Scientist: The target is a nucleotidyl transferase domain-containing protein: MQAVVLVGGEGTRLRPLTLETPKPMIPVMNMPFLERTLRRLKEAGIEDVILPAGYLPEAITSHFGDGSSLGLRVRYVIEETPLGTAGALKNVADFITGPFFVLNGDVLTSLDLRAMLAAHREKGGLGTLHLIRVDDPSAFGCVVHDPDGRISAFVEKPERDKAPTNEVNAGTYLLEREVLDAIPAGRPVSIERETFPQLIAAGRPLYGYTTDDYWIDLGKPEAYLGAHRNVFDGVMPLGLTPDIDGPGRESVPTTAIRPPVFIGNGCAVDSSAVIGPYTVLGDGCSVGAGAVVADSLLWDRVTVDAGARVDAAIVASRARIGAGARIAHGSVIGHDAVIEPGTHVEENARIVAVD

The starting minibinder is: MKKVRYEFSEEQYELFKKMFKLLEEGKEFTEEEKEEFKKFLRILKQYQKFYGKKSEEETIKEVFEAYKKYVKKEEEER

Co-folded model of the target and the binder:
């Protein structure tokens, strides 16, 4: 069984994080998100993974190599220009030998891939699409199906009052290889706006697989922070119990901790500091005397100097928060940024290092 | 010694879009729009303070130029 993980896009809504780190490599509970996806695929019995990659591909290829450390075969196809969701699949068609999964590389979900495969085999269709119920379908692709699950219409981003259903495309598919024959080569093609509607219009059997799984697109800082809160609260299971505190928890003074937290390896936290709640420290972070880091995600090697305060913010690798500085909620501090002592960074700021 | 720059978020740009449109219209603000306008002014002051001794005129001009680039790019992505 093969899978294609779509990892495209520059992630502009996650800037400045994505200036140096491609969106699939942003850490979730201190592990690159794509690594979590690849481990899910391995656990589901998928051993052969193809990654069409365009933006900052070295961050992905250097991390995973040929995939052997994960028990996978990982192959990369570099896109020179954006090809869209279906165009990317067509571009890797020569690697595909049978039925295959397609995953959106920026979706965090609790979907059971083995159960989806079983459902696909039971229906015997050309493809099966994961669907989720939402309150407001206007931001998504609505999928209309009969009671048996046979899809009859695919309506991309309808006006709220004209949405035919609250069931939307959740970004995971199981497709027969034959679907690739319906996709023209060499140009941008959207699977949602062209390929699926064309197959439906031709009477080809596509089925919806509707679940109540956790689902979120990690495309915005608010969603990224919220997803971590949901992981800590057990709403999104990542299989981290009992390891939810992280491998570095024992090296940090208990007096500093306000649960829940996740602490990476090699952190140095002063006993008078406060870490948490709902806080992640990446590997090698340093938190000085009297500093407070709450409701926040710190990537690797972040330094929070004495008396500094970081509240509901995201701080990328190697940034330094100067003594007594304050980072207000919703702010994102980019890689290598140095915030001067005493600086007050207001809410929802985006701070980028300048060299 | 500034080693960083301020970038506006998508949320801030959407607020700018709404506020510049309301100012062009010249109508009296609703209570909700008054609260949003206060937030807009806070962002301008934050930007001004972040870069030091910029005048209010310089700040407004720079924010408006950044907003125009944002709108143009958004239209091109359609």
């Amino acid at each position: 069984m093969q899978a294609v993980v779509l990892v495209g896009g520059e992630g502009t809504r996650l800037r400045p994080l994505t200036l140096e780190t491609p969106k699939p490599m942003i850490p979730v509970m201190n592990m690159p998100f794509l690594e979590r996806t690849l481990r899910r695929l391995k656990e589901a019995g998928i051993e052969d993974v193809i990654l069409p990659a365009g933006y900052l591909p070295e961050a992905i290829t250097s991390h995973f190599g040929d995939g052997s450390s994960l028990g996978l075969r990982v192959r990369y196809v570099i896109e020179e220009t954006p090809l869209g969701t279906a165009g990317a699949l067509k571009n890797v068609a020569d690697f595909i030998t049978g039925p295959f999964f397609v995953l959106n590389g920026d979706v965090l979900t609790s979907l059971d891939l083995r159960a989806m495969l079983a459902a696909h085999r039971e229906k015997g269709g050309l493809g099966t699409l994961h669907l989720i119920r939402v309150d407001d379908p206007s931001a998504f692709g609505c999928v209309v199906h009969d009671p048996d699950g046979r899809i009859s219409a695919f309506v991309e981003k309808p006006e709220r009052d004209k949405a035919p259903t609250n069931e939307v495309n959740a970004g995971t598919y199981l497709l027969e290889r034959e679907v690739l024959d319906a996709i023209p080569a060499g140009r941008p093609v959207s699977i949602e706006r062209e390929t699926f509607p064309q197959l439906i219009a031709a009477g080809r059997p596509l089925y919806g697989y509707t679940t109540d799984d956790y689902w979120i697109d990690l495309g915005k800082p608010e969603a990224y922070l919220g997803a971590h809160r949901n992981v800590f609260d057990g709403v999104m299971p990542l299989g981290l119990t009992p390891d939810i505190d992280g491998p570095g928890r024992e090296s940090v003074p208990t007096t500093a901790i306000r649960p829940p937290v996740f602490i990476g390896n090699g952190c140095a936290v002063d006993s008078s500091a406060v870490i948490g709640p709902y806080t992640v420290l990446g590997d090698g972070c340093s938190v000085g005397a009297g500093a407070v880091v709450a409701d926040s995600l710190l990537w690797d090697r972040v330094t929070v100097d004495a008396g500094a305060r970081v509240d509901a913010a995201i701080v990328a690798s190697r940034a330094r928060i100067g003594a007594g500085a304050r980072i207000a909620h919703g702010s994102v501090i980019g890689h290598d940024a140095v915030i001067e002592p005493g600086t007050h960074v207001e809410e929802n700021a985006r701070i980028v290092a300048v060299d | 010694m500034k080693k960083v720059r301020y970038e506006f978020s998508e949320e801030q740009y959407e607020l700018f879009k709404k506020m510049f449109k309301l100012l062009e219209e010249g109508k009296e603000f609703t209570e909700e729009e008054k609260e949003e306008f206060k937030k807009f002014l806070r962002i301008l002051k934050q930007y001004q303070k972040f870069y030091g001794k910029k005048s209010e005129e310089e700040t407004i001009k720079e924010v408006f130029e950044a907003y125009k680039k944002y709108v143009k790019k958004e239209e091109e992505e359609r």

Colleague: Structures and binding effects alike are evaluated in silico here, not measured.

Scientist: What does F8Y do in the binder?

Colleague: It ranks far worse than the starting design, which stays the incumbent, the best so far. F8 sits in a loop and only grazes target R350, yet with tyrosine the binder cannot be placed reliably. That faint contact doesn't explain the drop.

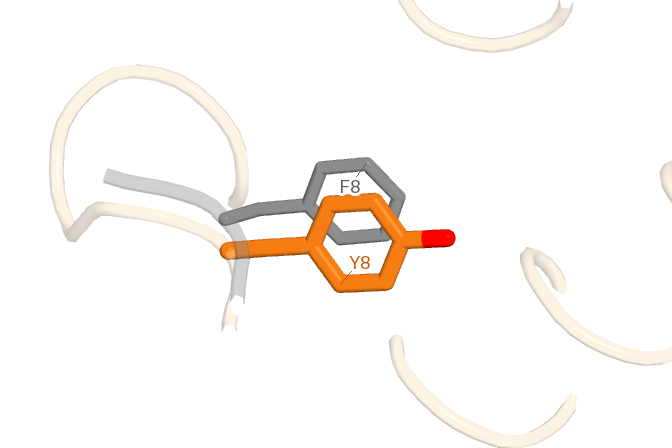
Binder mutation F8Y, with the old side chain gray and the new one orange; target residues, blue in close-ups, are too distant to appear here. The close-ups each come from a single predicted structure, whose polar contacts are dashed; the text follows the consensus of the predictions, so the two can differ.

Scientist: And E11R, in the first helix?

Colleague: It is predicted to be very damaging. Binder E11 lies near target E222, so reversing its charge might seem to relieve repulsion. However, no dependable binding arrangement emerges with arginine.

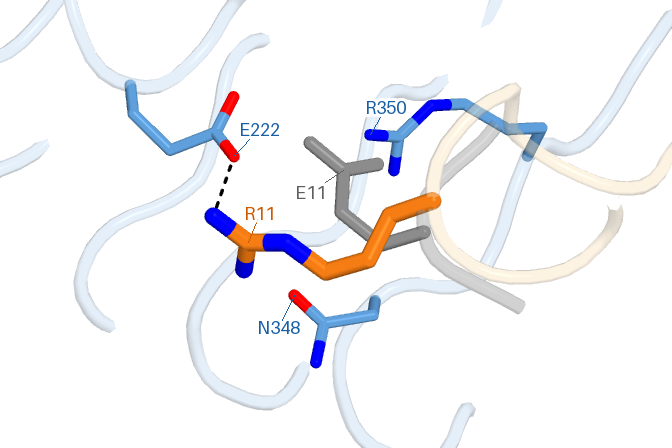
E11R beside target E222, N348 and R350.

Scientist: How does Q12N fare next door?

Colleague: It ranks about level, so the incumbent stays. Glutamine only brushes target N348, whereas the shorter asparagine hydrogen-bonds to the backbone of E347 and N348. Losses elsewhere, including binder R42's salt bridge to target E347, may offset that gain.

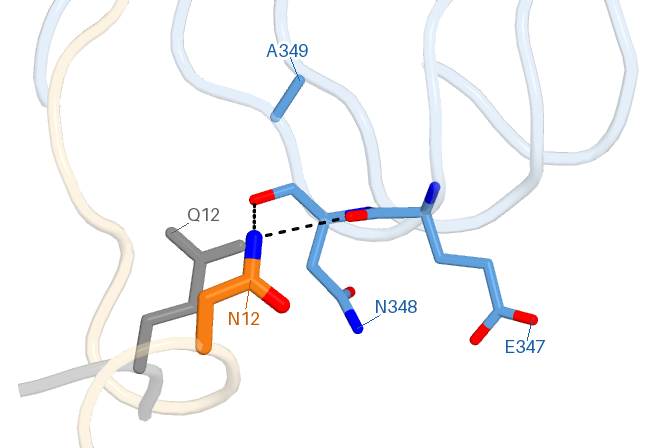
Q12N with target E347, N348 and A349.

Scientist: What about F50P, in the second helix?

Colleague: It is computed to be strongly unfavorable. The phenylalanine rests against target I351, while the proline variant has no convincing placement. Proline removes the aromatic surface and cannot donate a helical backbone hydrogen bond, and either could matter.

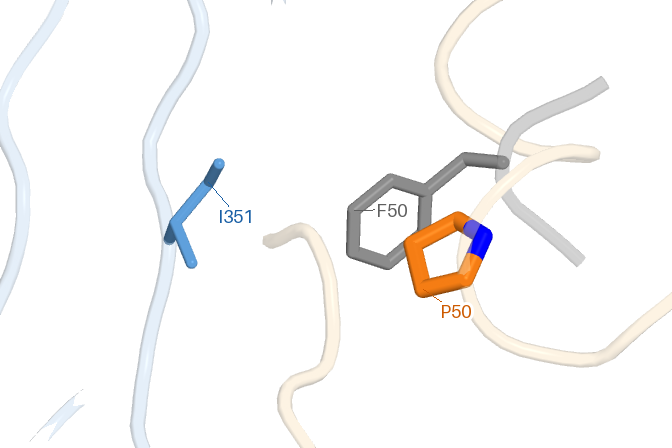
F50P and target I351.

Scientist: And Q46L, on the same helix?

Colleague: It underperforms in silico. Leucine lies against target E346 as glutamine does, but its side chain cannot hydrogen-bond, which may suit this acidic patch poorly. Binder E7 also loses its salt bridge to target R15.

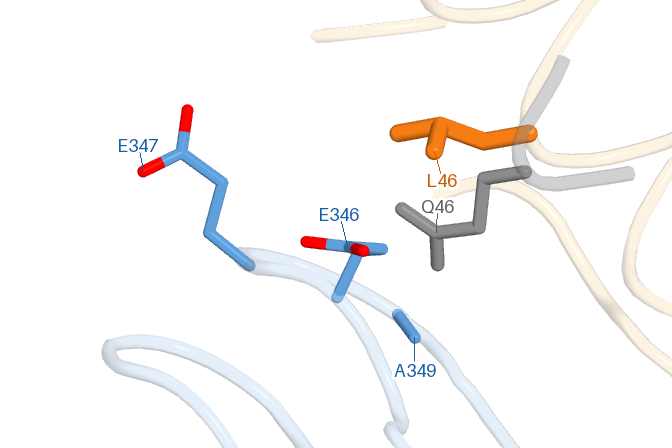
Q46L near target E346, E347 and A349.

Scientist: What happens with Q12Y?

Colleague: It is predicted to be tolerated, with no real gain, and isn't kept. Tyrosine replaces a marginal contact with packing along target E347, N348 and A349, plus a hydrogen bond to E347's backbone. Binder R42's salt bridge disappears again. Extra contacts need not mean a better design.

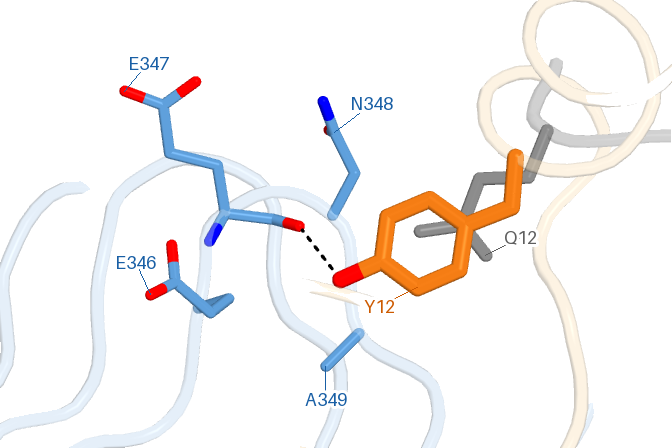
Q12Y alongside target E346 through A349.

Scientist: How about E11N?

Colleague: It ranks worse. Neutral asparagine removes the like charge near target E222, but leaves the binder's placement uncertain. Since arginine also does poorly, the negative charge may be useful despite that neighbor.

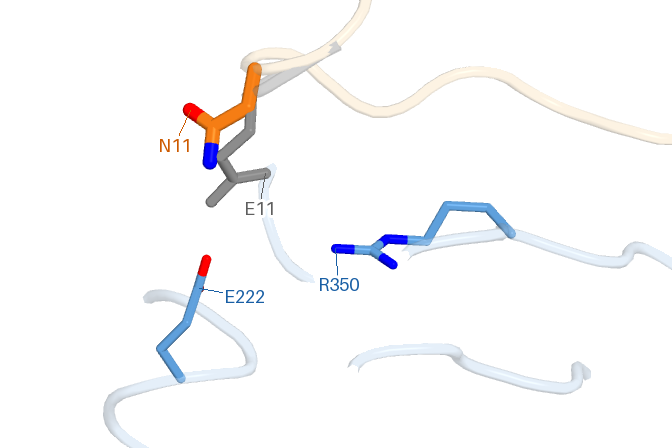
E11N with target E222 and R350.

Scientist: And F8H, back in the loop?

Colleague: This step is computed to be unfavorable. Histidine, like phenylalanine, hardly reaches target R350. Elsewhere, binder S9 gains contacts with target N348 and binder R42 loses its salt bridge. Both replacements for F8 are more polar, so perhaps its nonpolar ring supports the binder's own fold.

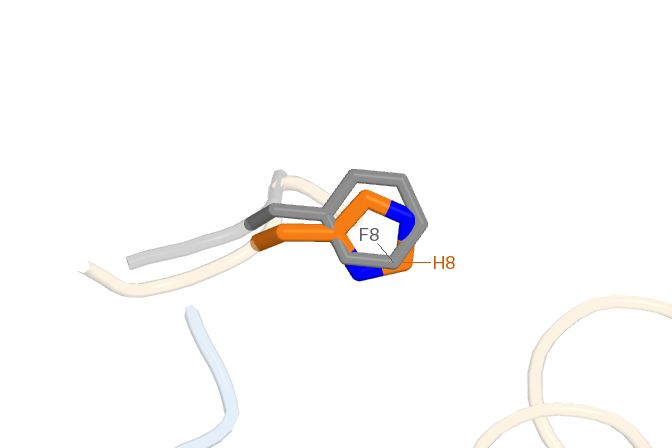
F8H, with no target residue near enough to draw.

Scientist: What does R42E do in the second helix?

Colleague: The ranking is essentially unchanged, and the starting design remains the incumbent. Arginine's salt bridge to target E347 goes, and glutamate finds no lasting contact. That bridge seems dispensable here.

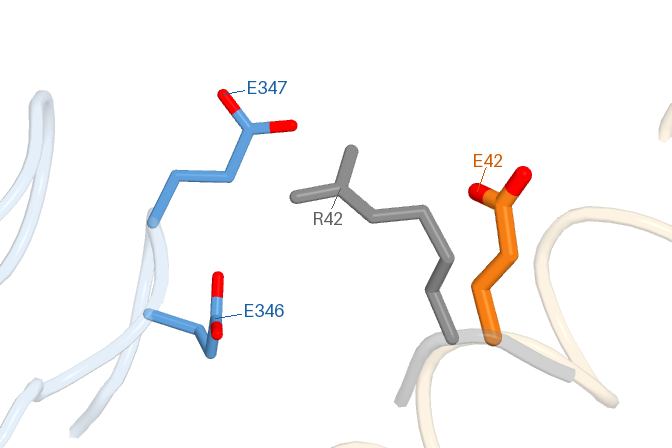
R42E near target E346 and E347.

Scientist: What about V4L, on the binder's strand?

Colleague: It outperforms the start in silico and becomes the incumbent. Valine contacts target A337, I351 and V352; leucine keeps the first two and reaches A353 instead of V352. The longer side chain plausibly fills this hydrophobic patch better. Binder K2 also gains salt bridges to target D336 and D355, and contact with V354.

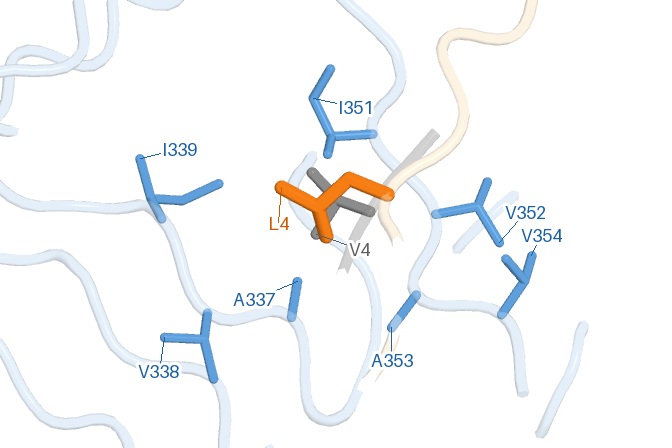
V4L among target A337, I351, V352 and A353.

Scientist: With L4 in place, what does E7F do?

Colleague: It ranks far below the incumbent. On the binder's strand, E7 forms a salt bridge with target R15, makes a backbone hydrogen bond with R350 and leans on V352. Phenylalanine gives no reliable complex, suggesting that the charge pair helps hold the strand in position.

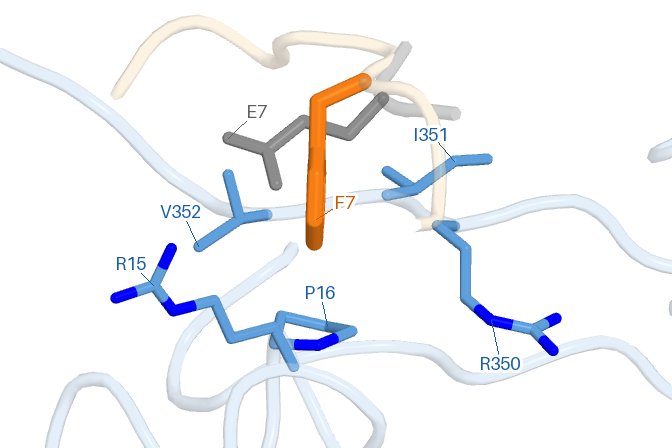
E7F with target R15, R350 and V352.

Scientist: And R42K?

Colleague: It is predicted to be advantageous and is carried forward with V4L. In the V4L design, arginine only skims target E347, whereas lysine forms a salt bridge with it. The shorter cation may fit better, though the neutral result for R42E cautions against crediting the bridge alone.

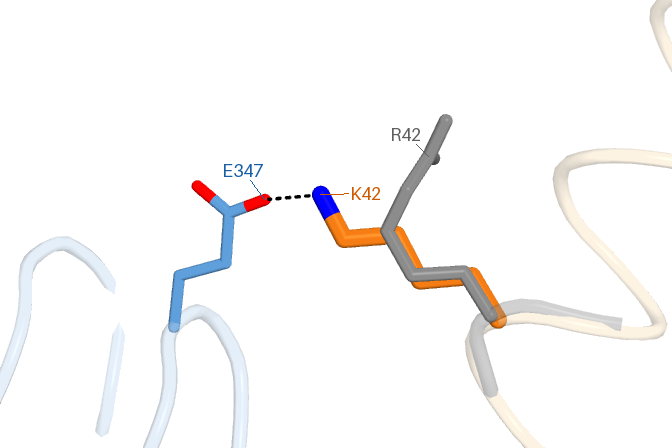
R42K and target E347.

Scientist: How does Y6L fare on top of V4L+R42K?

Colleague: It underperforms in silico and is dropped. Tyrosine extends from the binder's strand onto target A349 and I351, while leucine makes only glancing contact with those and R350. The broad ring probably covers this surface better.

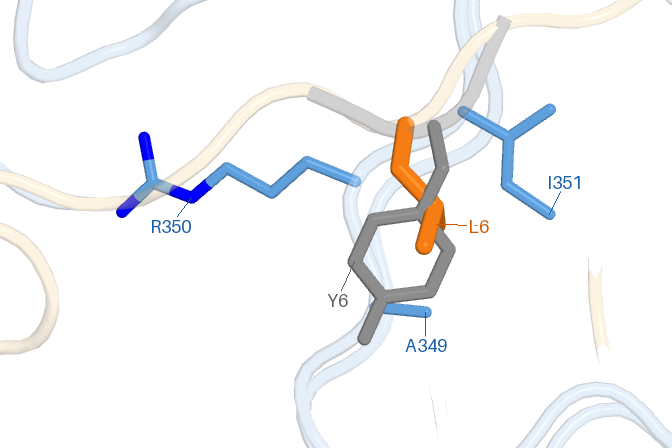
Y6L beside target A349, R350 and I351.

Scientist: What about Q46N?

Colleague: It ranks better, giving a new incumbent. Glutamine touches and hydrogen-bonds to target E346; asparagine still touches E346 but hydrogen-bonds to E347. Binder Q12 also gains a hydrogen bond to target N348's backbone, and binder F50 meets target V345. Together with Q46L, this suggests that a short polar side chain suits the acidic loop.

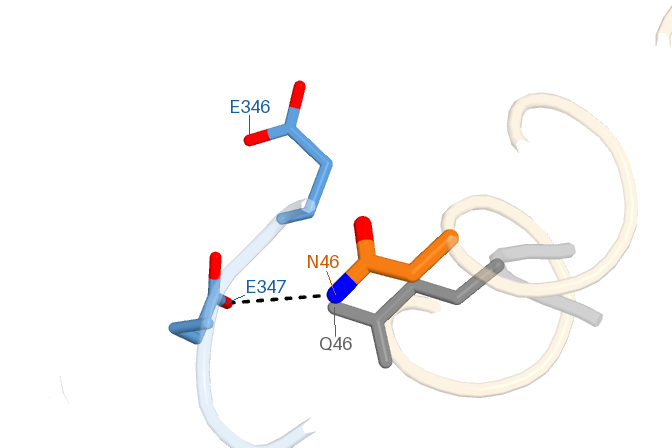
Q46N with target E346 and E347.

Scientist: Which design comes out best overall?

Colleague: V4L+R42K+Q46N, which ranks far better than the start and has a confidently predicted interface: MKKLRYEFSEEQYELFKKMFKLLEEGKEFTEEEKEEFKKFLKILKNYQKFYGKKSEEETIKEVFEAYKKYVKKEEEER

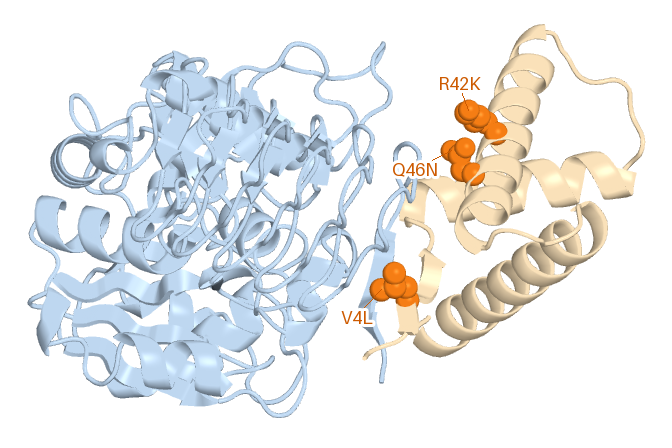
The final complex, with the target pale blue, the binder pale orange and the mutated side chains as orange spheres.

Scientist: So what does this target want from a binder?

Colleague: The predictions favor a strand pairing with the target's, using the backbones of binder K3, R5 and E7 against target V354, V352 and R350. Hydrophobic side chains gather around target I351: leucine at binder position 4, and aromatic rings at 6 and 50.

Around that core, they favor complementary polar groups. Binder E7 and E10 pair with target R13 and R15, E7 taking R15. Binder E11 pairs with target K220 in the final model, which may explain its sensitivity. Binder K2 meets target D336, while binder N46 and K49 engage the target's acidic loop at E346 and E347. Lysine is favored at binder position 42, although its salt bridge is not among the final contacts.

The predictions argue against removing the binder's acids at 7 and 11, or placing more polar rings at 8, leucine at 6 or 46, or proline at 50. Extra contacts from position 12 bring no computed advantage.